The target is Regulatory protein, MarR, from the bacterium Saccharophagus degradans; the chain shown may be one domain of it. MarR-family proteins are best known as regulators of transcription. The binder is a minibinder of 64 residues.

Every structure here is a computer model, and every effect on binding is a prediction scored from such models, not a measurement.

Target sequence: MDDKKIGLLQRAVVNFMICHDLLTPQIDKQLRPLGLNLTQMSLLNHFSHAPQQRHTISQLVKVMGINQPGITKAVNALEKLACLQKQNDKDDARIKWLQITPYGLEKLNEARQTTGPLVFSAFGSVADQDLQSFCDGLEQMKVFLDRNRG

Starting binder sequence: MLIEKLEEAASKHSGFAAQQVKFIIEALKEKAKDDEEAEEFLKKRLGEEFIDELYRYFERLSEQ

In silico complex, binder last:
């Protein structure tokens, strides 16, 4: 790999992380009046893909890329907001299952409506002629990262 | 020098972007014989305009 290509990759990595660092505080600011933060919204998003499925904290830690104290704190806050409910396992009372509630789905929809314009404006700033290549590149990276979680 | 300004500005932050910039600078310094060569390596690798944009970004971040 030549030096010019290494430079392009390094610029892309730095810019990707800067975009994340610029976007996340703005999303958090918009979520605050709803009583949510970005981690809590991300958890609700995860549950929303299959609302009838239950998850343990251990399962969420494995798939969310957030450490266990962070997941536990977010889960407890969401339970207090009635967005998640806990159920004891039928056979092992030490196992606690988490499931999104109908109120949690409603709250997530409100969060999406509130933050959507910001997110669409940020990604929509990509020039039209570049948008397809941008989406394709992100998909390839997502697939690689998902397959290589370690 | 641009490398010194950028390194100082990035050093005020602990986010992932700041860490990546610090790693890039350290790697180029290890290849370079001296500070002047490290500066040339950084300019060739990232471009003066991008380095300047990064510097301004970290400075604005410090003002918040």
């Amino acid at each position: 790999m030549d030096d010019k290509k290494i430079g392009l990759l390094q610029r892309a990595v730095v810019n990707f992380m800067i975009c994340h660092d610029l976007l996340t505080p703005q999303i958090d600011k918009q979520l605050r009046p709803l009583g949510l933060n970005l981690t809590q919204m991300s958890l609700l998003n995860h549950f929303s893909h299959a609302p009838q499925q239950r998850h343990t904290i251990s399962q969420l830690v494995k798939v969310m890329g957030i450490n266990q104290p962070g997941i536990t704190k977010a889960v407890n806050a969401l339970e207090k907001l009635a967005c998640l409910q806990k159920q004891n396992d039928k056979d092992d009372a030490r196992i606690k299952w988490l499931q999104i509630t109908p109120y949690g789905l409603e709250k997530l929809n409100e969060a999406r409506q509130t933050t959507g314009p910001l997110v669409f404006s940020a990604f929509g700033s990509v020039a039209d002629q570049d948008l397809q290549s941008f989406c394709d590149g992100l998909e390839q990276m997502k697939v690689f990262l998902d397959r290589n979680r370690g | 020098m641009l490398i010194e300004k950028l390194e100082e500005a990035a050093s005020k932050h602990s986010g992932f972007a700041a860490q990546q910039v610090k790693f890039i600078i350290e790697a180029l310094k290890e290849k370079a014989k001296d500070d002047e060569e490290a500066e040339e390596f950084l300019k060739k690798r990232l471009g003066e305009e991008f380095i300047d944009e990064l510097y301004r970004y970290f400075e604005r971040l410090s003002e918040q």

The starting design lies against target helices, along a face running from D3 to L22. Three binder helices make the contact. On helix 2, F16 and A17 meet the target's M17, with A17 also touching I18; Q20 rests on V13, V21 on V14, and I24 on Q10. On helix 3, R45 forms a salt bridge with the target's D3, packs against I6, G7 and Q10, and hydrogen-bonds to Q10. On helix 4, F50 covers R11, V14 and N15, L54 meets V14, and Y57 sits on I18 and L22. The site is thus an oily strip with an acidic residue near each end, D3 and D21. This design is the first baseline; each mutant below is compared with the baseline of its moment.

### Mutant 1: R45H/F50T/Y57L

Per the model, binding after R45H/F50T/Y57L, relative to the baseline, moves downward. The three substitutions touch both contact-bearing ends of the binder's surface: R45 holds D3 and Q10, F50 covers R11, V14 and N15, and Y57 rests on I18 and L22. The mutant's own contacts cannot be read, because its modelled placement is not dependable. One possible reason for the loss is that threonine and leucine remove two aromatic rings from helix 4. The three changes are not separated, and the baseline stands.

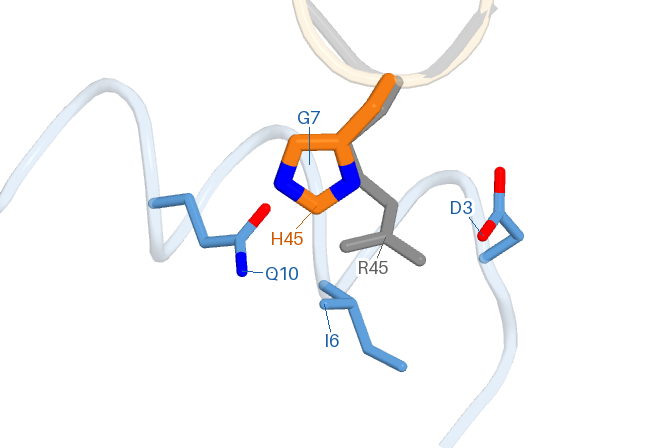
R45H, with the old side chain in gray, the new one in orange and target residues D3, I6, G7 and Q10 in blue, the variant laid onto the earlier design's pose. Each close-up shows one of several predicted models, with close polar atoms joined by dashes; a bond that most other predictions lack is treated as absent in the text.

### Mutant 2: F16H

Binding by the F16H mutant is predicted to surpass that of the baseline. F16, at the start of helix 2, packs against the target's M17. H16 keeps that contact, and its backbone gains a hydrogen bond to the target's D21; the backbone of neighbouring A17 gains one too. Histidine is smaller and more polar than phenylalanine, which probably suits a spot shared by an oily methionine and an acidic aspartate. F16H is carried forward into the new baseline.

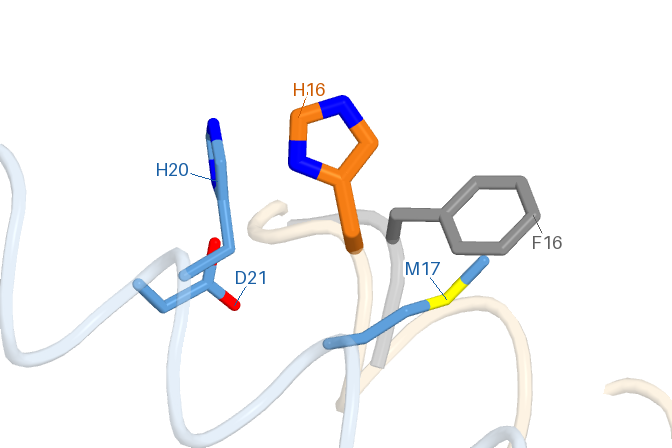
F16H beside target residues M17, H20 and D21.

### Mutant 3: V21T/F50W/L54I

The V21T/F50W/L54I mutant should, by prediction, bind the target far less tightly than the baseline. All three positions meet the target's V14 in the baseline, and F50 also covers R11 and N15. What replaces those contacts is unknown, since the model does not settle on a trustworthy arrangement. Threonine brings a polar hydroxyl to a place where valine meets valine, which may contribute. The substitutions arrive together, so the blame cannot be divided, and none is kept.

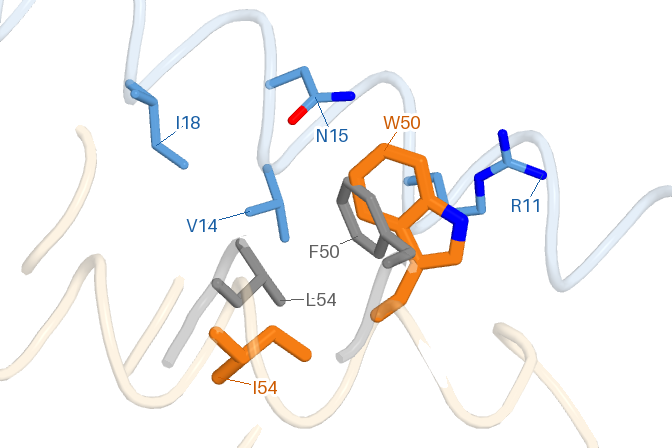
F50W and L54I beside target residues R11, V14, N15 and I18.

### Mutant 4: F50Q/L54K

F50Q/L54K, compared with the baseline, is predicted to reduce affinity for the target by a large margin. Both changes fall on helix 4, where F50 packs on R11, V14 and N15 and L54 on V14. Here again the modelled pose is too uncertain to supply new contacts. A likely factor is polarity: glutamine and charged lysine both replace oily side chains that face V14. The baseline is unchanged.

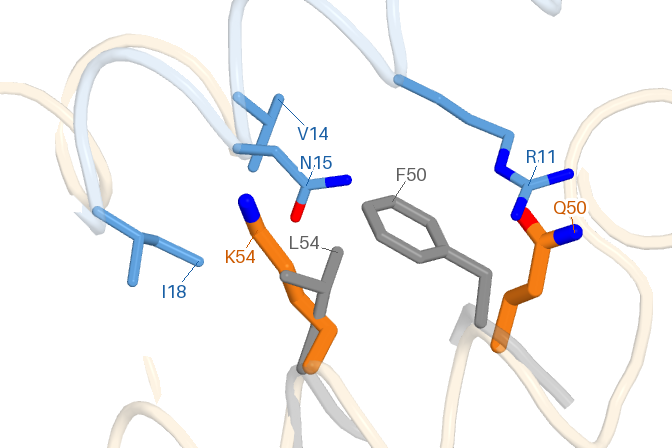
F50Q and L54K beside target residues R11, V14, N15 and I18, the variant laid onto the earlier design's pose.

### Mutant 5: A17I/L54F

Owing to A17I/L54F, the modelled complex weakens greatly. A17 is a small residue on helix 2 that touches the target's M17 and I18 while its backbone hydrogen-bonds to D21; L54, on helix 4, packs on V14. Both replacements are oily, so lost hydrophobicity is not the issue. Isoleucine is much bulkier than alanine, however, and may not fit where helix 2 runs close to the target. The mutant's interface is not predicted with confidence, and the baseline stays.

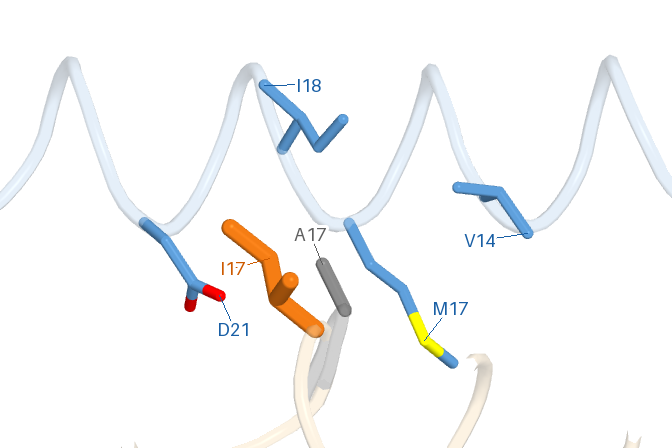
A17I beside target residues V14, M17, I18 and D21, the variant laid onto the earlier design's pose.

### Mutant 6: I24V/F50M

Per the model, binding after I24V/F50M, relative to the baseline, moves sharply downward. I24 contacts the target's Q10 from helix 2, and F50 covers R11, V14 and N15 from helix 4. Valine is a slightly shorter version of isoleucine, while methionine is oily but flexible and lacks a ring. The missing ring may matter more, though the pair is not tested apart and no reliable new contacts are available. Neither change is adopted.

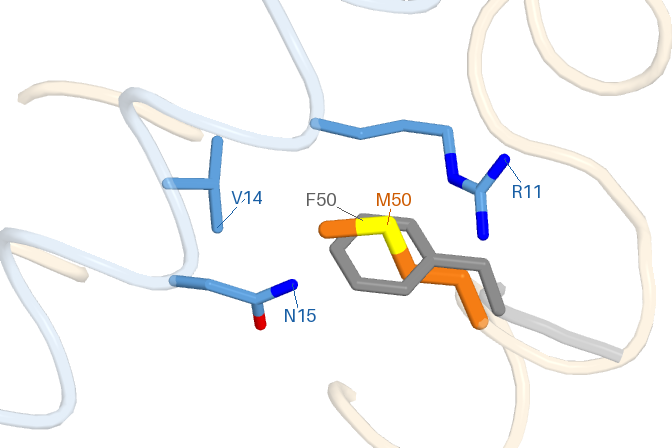
F50M beside target residues R11, V14 and N15.

### Mutant 7: Y57M

Binding by the Y57M mutant is predicted to trail that of the baseline. This substitution stands alone, so the effect belongs to position 57. There, on helix 4, tyrosine packs on the target's I18 and L22. Methionine is also able to pack on oily residues, but it has neither the aromatic ring nor the hydroxyl, and one or both are presumably useful here. The model offers no firm view of how M57 sits. Y57 remains in the baseline.

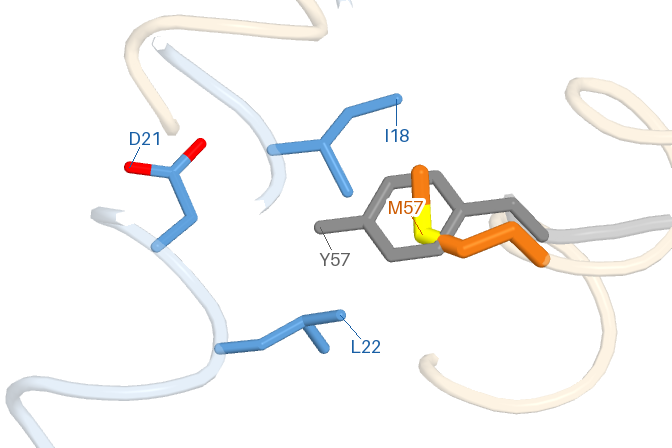
Y57M beside target residues I18, D21 and L22.

### Mutant 8: A17Y/F50L

The A17Y/F50L mutant should, according to the prediction, bind the target far less tightly than the baseline. A17 contacts M17 and I18 and offers its backbone to D21; F50 covers R11, V14 and N15. The first change puts a large ring in place of a methyl group, and the second takes a ring away. Crowding at position 17 is a reasonable suspect, but the two effects are not isolated, and the new interface is poorly defined. The baseline holds.

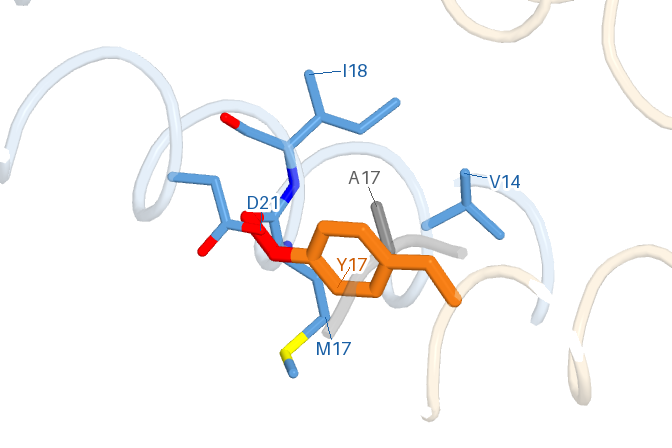
A17Y beside target residues V14, M17, I18 and D21.

### Mutant 9: I24L/R45Q/F50P

I24L/R45Q/F50P, compared with the baseline, is predicted to reduce affinity for the target severely. I24 meets Q10, R45 bridges to D3 and also reaches I6, G7 and Q10, and F50 covers R11, V14 and N15. Proline is a poor fit within a helix, and glutamine has no charge with which to keep the salt bridge; either could contribute. The model cannot place the mutant securely, and nothing carries forward.

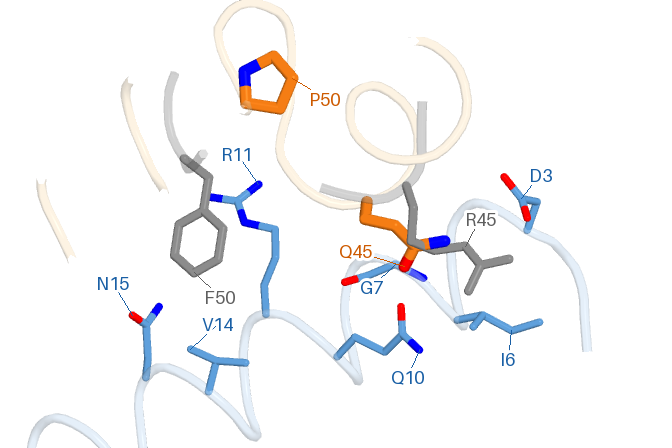
R45Q and F50P beside target residues D3, I6, G7, Q10, R11, V14 and N15, the variant laid onto the earlier design's pose.

### Mutant 10: A17T/R45K

Owing to A17T/R45K, the complex weakens markedly in the prediction. Threonine is only modestly larger than the alanine that touches M17 and I18, and lysine keeps the positive charge that R45 presents to D3. Even these mild-looking changes, taken together, go badly. Threonine's extra bulk at position 17 may be part of the cause, but the contacts of the mutant are unresolved and the shares unknown. The baseline is retained.

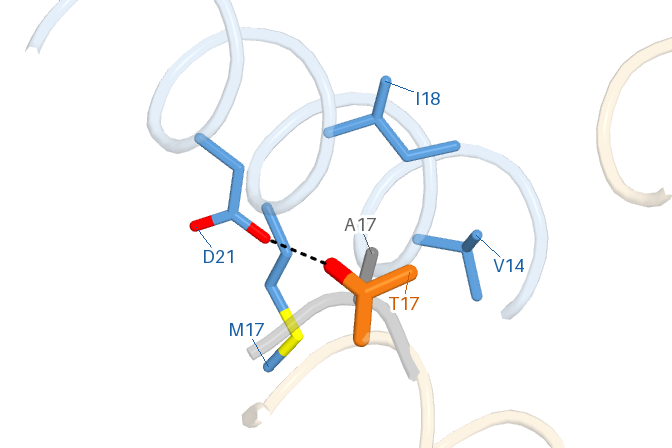
A17T beside target residues V14, M17, I18 and D21.

### Mutant 11: G15T

Per the model, binding after G15T, relative to the baseline, moves neither up nor down. G15 lies in the loop just before helix 2 and makes only fleeting contact with the target's D21. T15 packs on D21 properly, but the backbone hydrogen bond from H16 to the same aspartate disappears. The gain and the loss plausibly cancel. G15 stays in the baseline.

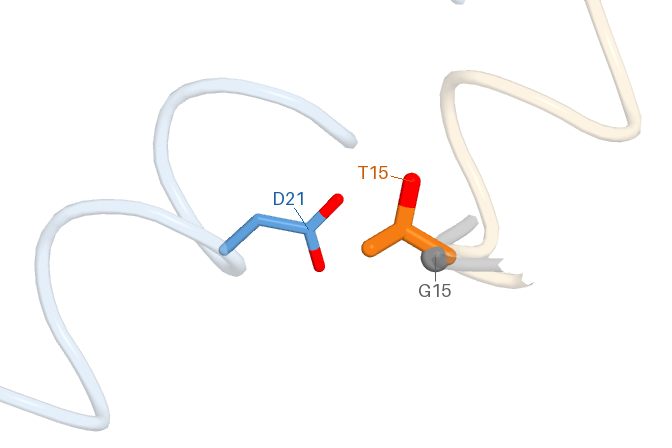
G15T beside target residue D21.

### Mutant 12: Q20M/I24A

Binding by the Q20M/I24A mutant is predicted to trail that of the baseline by a wide margin. Both residues are on helix 2: Q20 lies over V13, V14 and M17, and I24 packs on Q10. Methionine is oilier than glutamine, whereas alanine gives up most of isoleucine's side chain. That lost reach toward Q10 may hurt, although the pair is not split and no dependable contacts emerge. The baseline does not change.

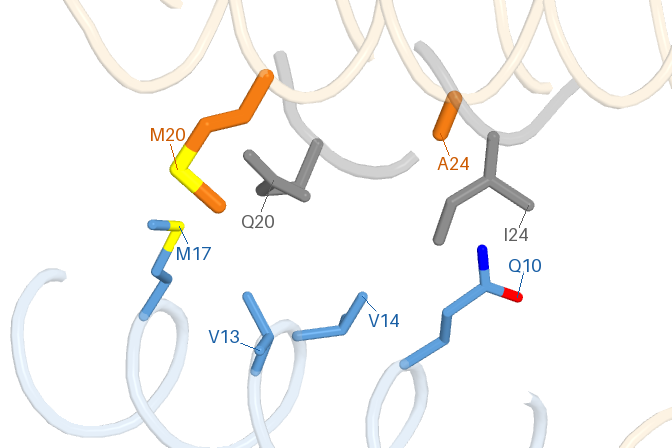
Q20M and I24A beside target residues Q10, V13, V14 and M17, the variant laid onto the earlier design's pose.

### Mutant 13: L46R

The L46R mutant should, in the model's estimate, bind the target far less tightly than the baseline. L46, on helix 3, has only slight contact with the target's G7, Q10 and R11, so its contacts alone do not account for so large an effect. Arginine does place a positive charge near the target's own R11, and repulsion between them is one possible explanation. The mutant's pose is uncertain. L46 is kept.

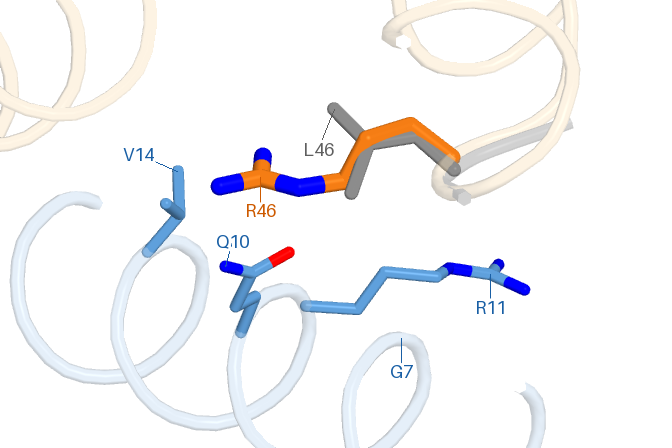
L46R beside target residues G7, Q10, R11 and V14.

### Mutant 14: A17G/A27N

A17G/A27N, compared with the baseline, is predicted to enhance affinity for the target. G17 gives up the packing on M17 and I18 but keeps its backbone hydrogen bond to D21. Position 27, farther along helix 2, has no steady target contact before or after. The contacts therefore show a loss and no gain, and do not explain the improvement; glycine's small size may ease the fit against the target. The two changes are not separated, and both enter the new baseline.

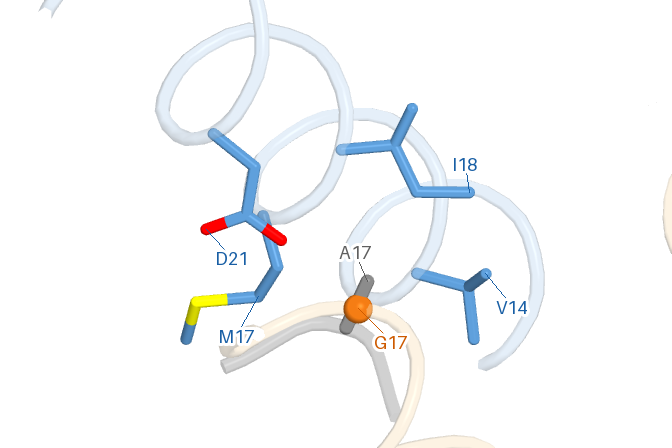
A17G beside target residues V14, M17, I18 and D21.

### Mutant 15: G15T/F50Y

Owing to G15T/F50Y, the modelled complex strengthens. T15 packs on D21, as it does when tried alone. Y50 still packs on R11 and N15, loses its contact with V14, and gains a hydrogen bond to N15. On helix 3, K44 now packs on D3, while R45 lets go of Q10. Tyrosine keeps the aromatic ring and adds a polar hydroxyl, which suits a polar neighbour such as N15. Since G15T alone made no difference against an earlier baseline, F50Y is the likelier contributor, though this is not proven. Both substitutions are carried forward.

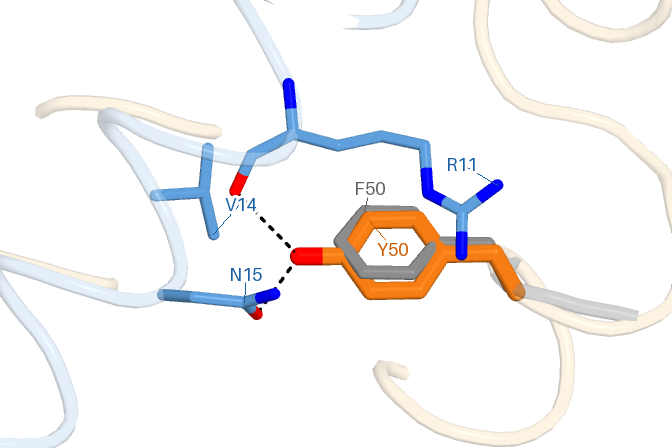
F50Y beside target residues R11, V14 and N15.

### Mutant 16: K44H

Per the model, binding after K44H, relative to the baseline, moves neither up nor down. K44, on helix 3, packs on the target's D3; H44 instead forms a hydrogen bond to it. Both side chains can interact favourably with an acidic residue, which may be why the exchange is even. K44 remains in the baseline.

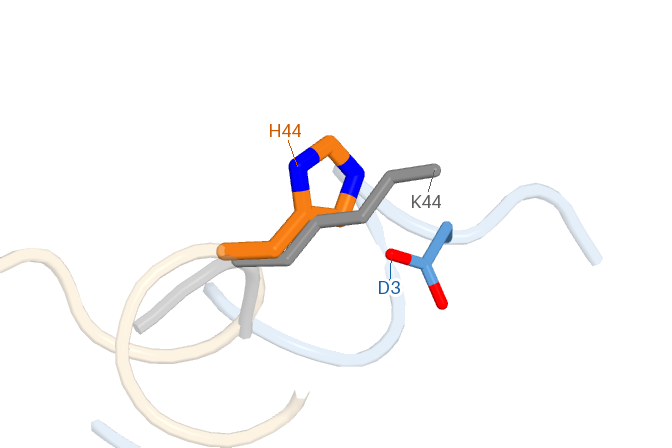
K44H beside target residue D3.

### Mutant 17: R45K

Binding by the R45K mutant is predicted to trail that of the baseline. R45 packs on D3, I6 and G7 and holds a salt bridge with D3. K45 loses the bridge and keeps only faint contact with I6, G7 and Q10; I24 also leaves Q10, and K44 leaves D3. Because lysine carries the same charge, charge alone is evidently not enough. Arginine's larger, multi-pronged polar group probably serves better here. R45 is retained.

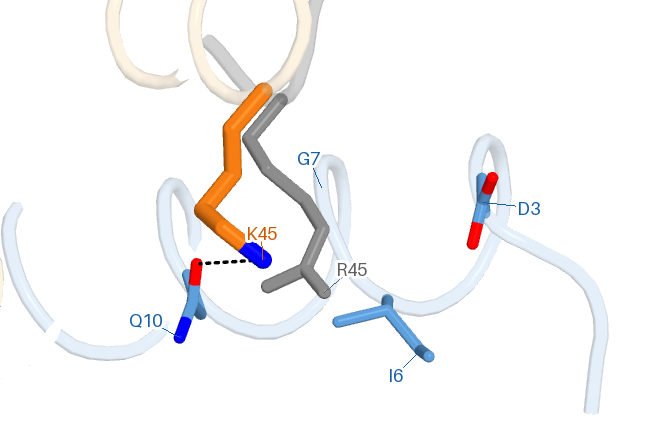
R45K beside target residues D3, I6, G7 and Q10.

### Mutant 18: S14T/Q20A/K44R

The S14T/Q20A/K44R mutant should, by prediction, bind the target more tightly than the baseline. S14, in the loop before helix 2, has no steady target contact, nor does T14. A20 keeps Q20's packing on V14 but loses V13. R44 turns K44's packing on D3 into a salt bridge, the one clear gain and a plausible source of the improvement. The three are not tested separately, and all join the new baseline.

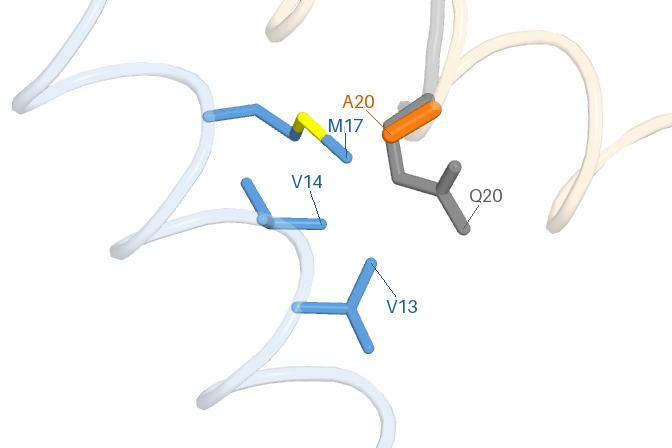
Q20A beside target residues V13, V14 and M17.

### Mutant 19: E30R/E63A

E30R/E63A, compared with the baseline, is predicted to preserve affinity for the target. E30 on helix 2 and E63 on helix 4 have no steady contact with the target, and neither do their replacements. Reversing one charge and deleting another away from the interface plausibly leaves it undisturbed. The baseline keeps both glutamates.

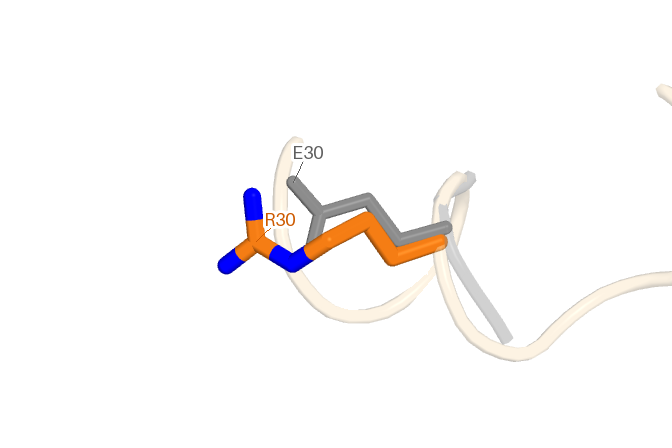
E30R, with no target residue close enough to be drawn.

### The final design

The best design overall is the S14T/Q20A/K44R mutant, which also carries F16H, A17G, A27N, G15T and F50Y. Its predicted binding is far better than that of the starting design, and its modelled interface is confident. R44 and R45 both bridge to D3, and T15, H16 and G17 gather around D21. V21, L54 and A20 meet V14, I24 packs on Q10, Y50 holds R11 and N15, and Y57 covers I18 and L22.

Final binder sequence: MLIEKLEEAASKHTTHGAQAVKFIIENLKEKAKDDEEAEEFLKRRLGEEYIDELYRYFERLSEQ

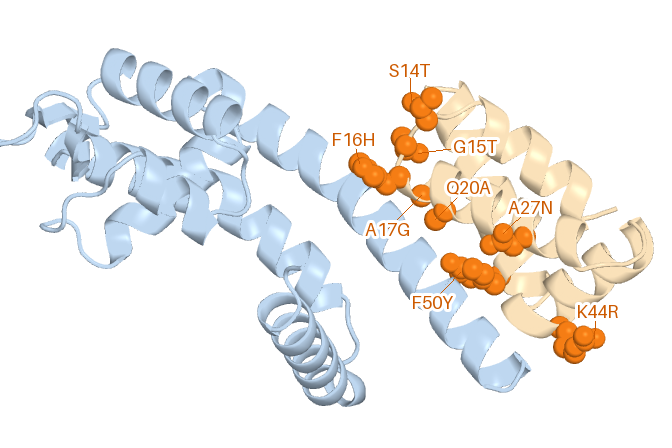
The whole final complex, with the target in pale blue, the binder in pale orange, and the side chains that differ from the start as orange spheres.

### What this target wants from a binder

The predictions favor arginine at position 45, facing D3. Lysine alone is worse there, and histidine and glutamine appear only in losing combinations. Position 44 is more tolerant: lysine and histidine rank alike, and arginine arrives in a winning trio.

On helix 4, aromatic side chains are favored. Y57 covers I18 and L22, and methionine alone is a poorer substitute. At position 50, tyrosine is the best supported choice, beside R11 and N15; threonine, tryptophan, glutamine, methionine, leucine and proline all appear in weaker mutants, though never alone.

Near D21, histidine at position 16 is the clearest single gain. Position 17 seems to want very little side chain: glycine appears in an improved pair, while isoleucine, tyrosine and threonine each appear in a much weaker one. T15 touches D21 but shows no benefit by itself.

V21, I24 and L54 supply the oily contacts, with V14 and Q10. Every replacement tried there came with others and fared worse, so keeping them is prudent rather than proven. At position 20, alanine is acceptable in company. An arginine at position 46 is best avoided, while changes without target contact, such as those at positions 30 and 63, offer little to gain.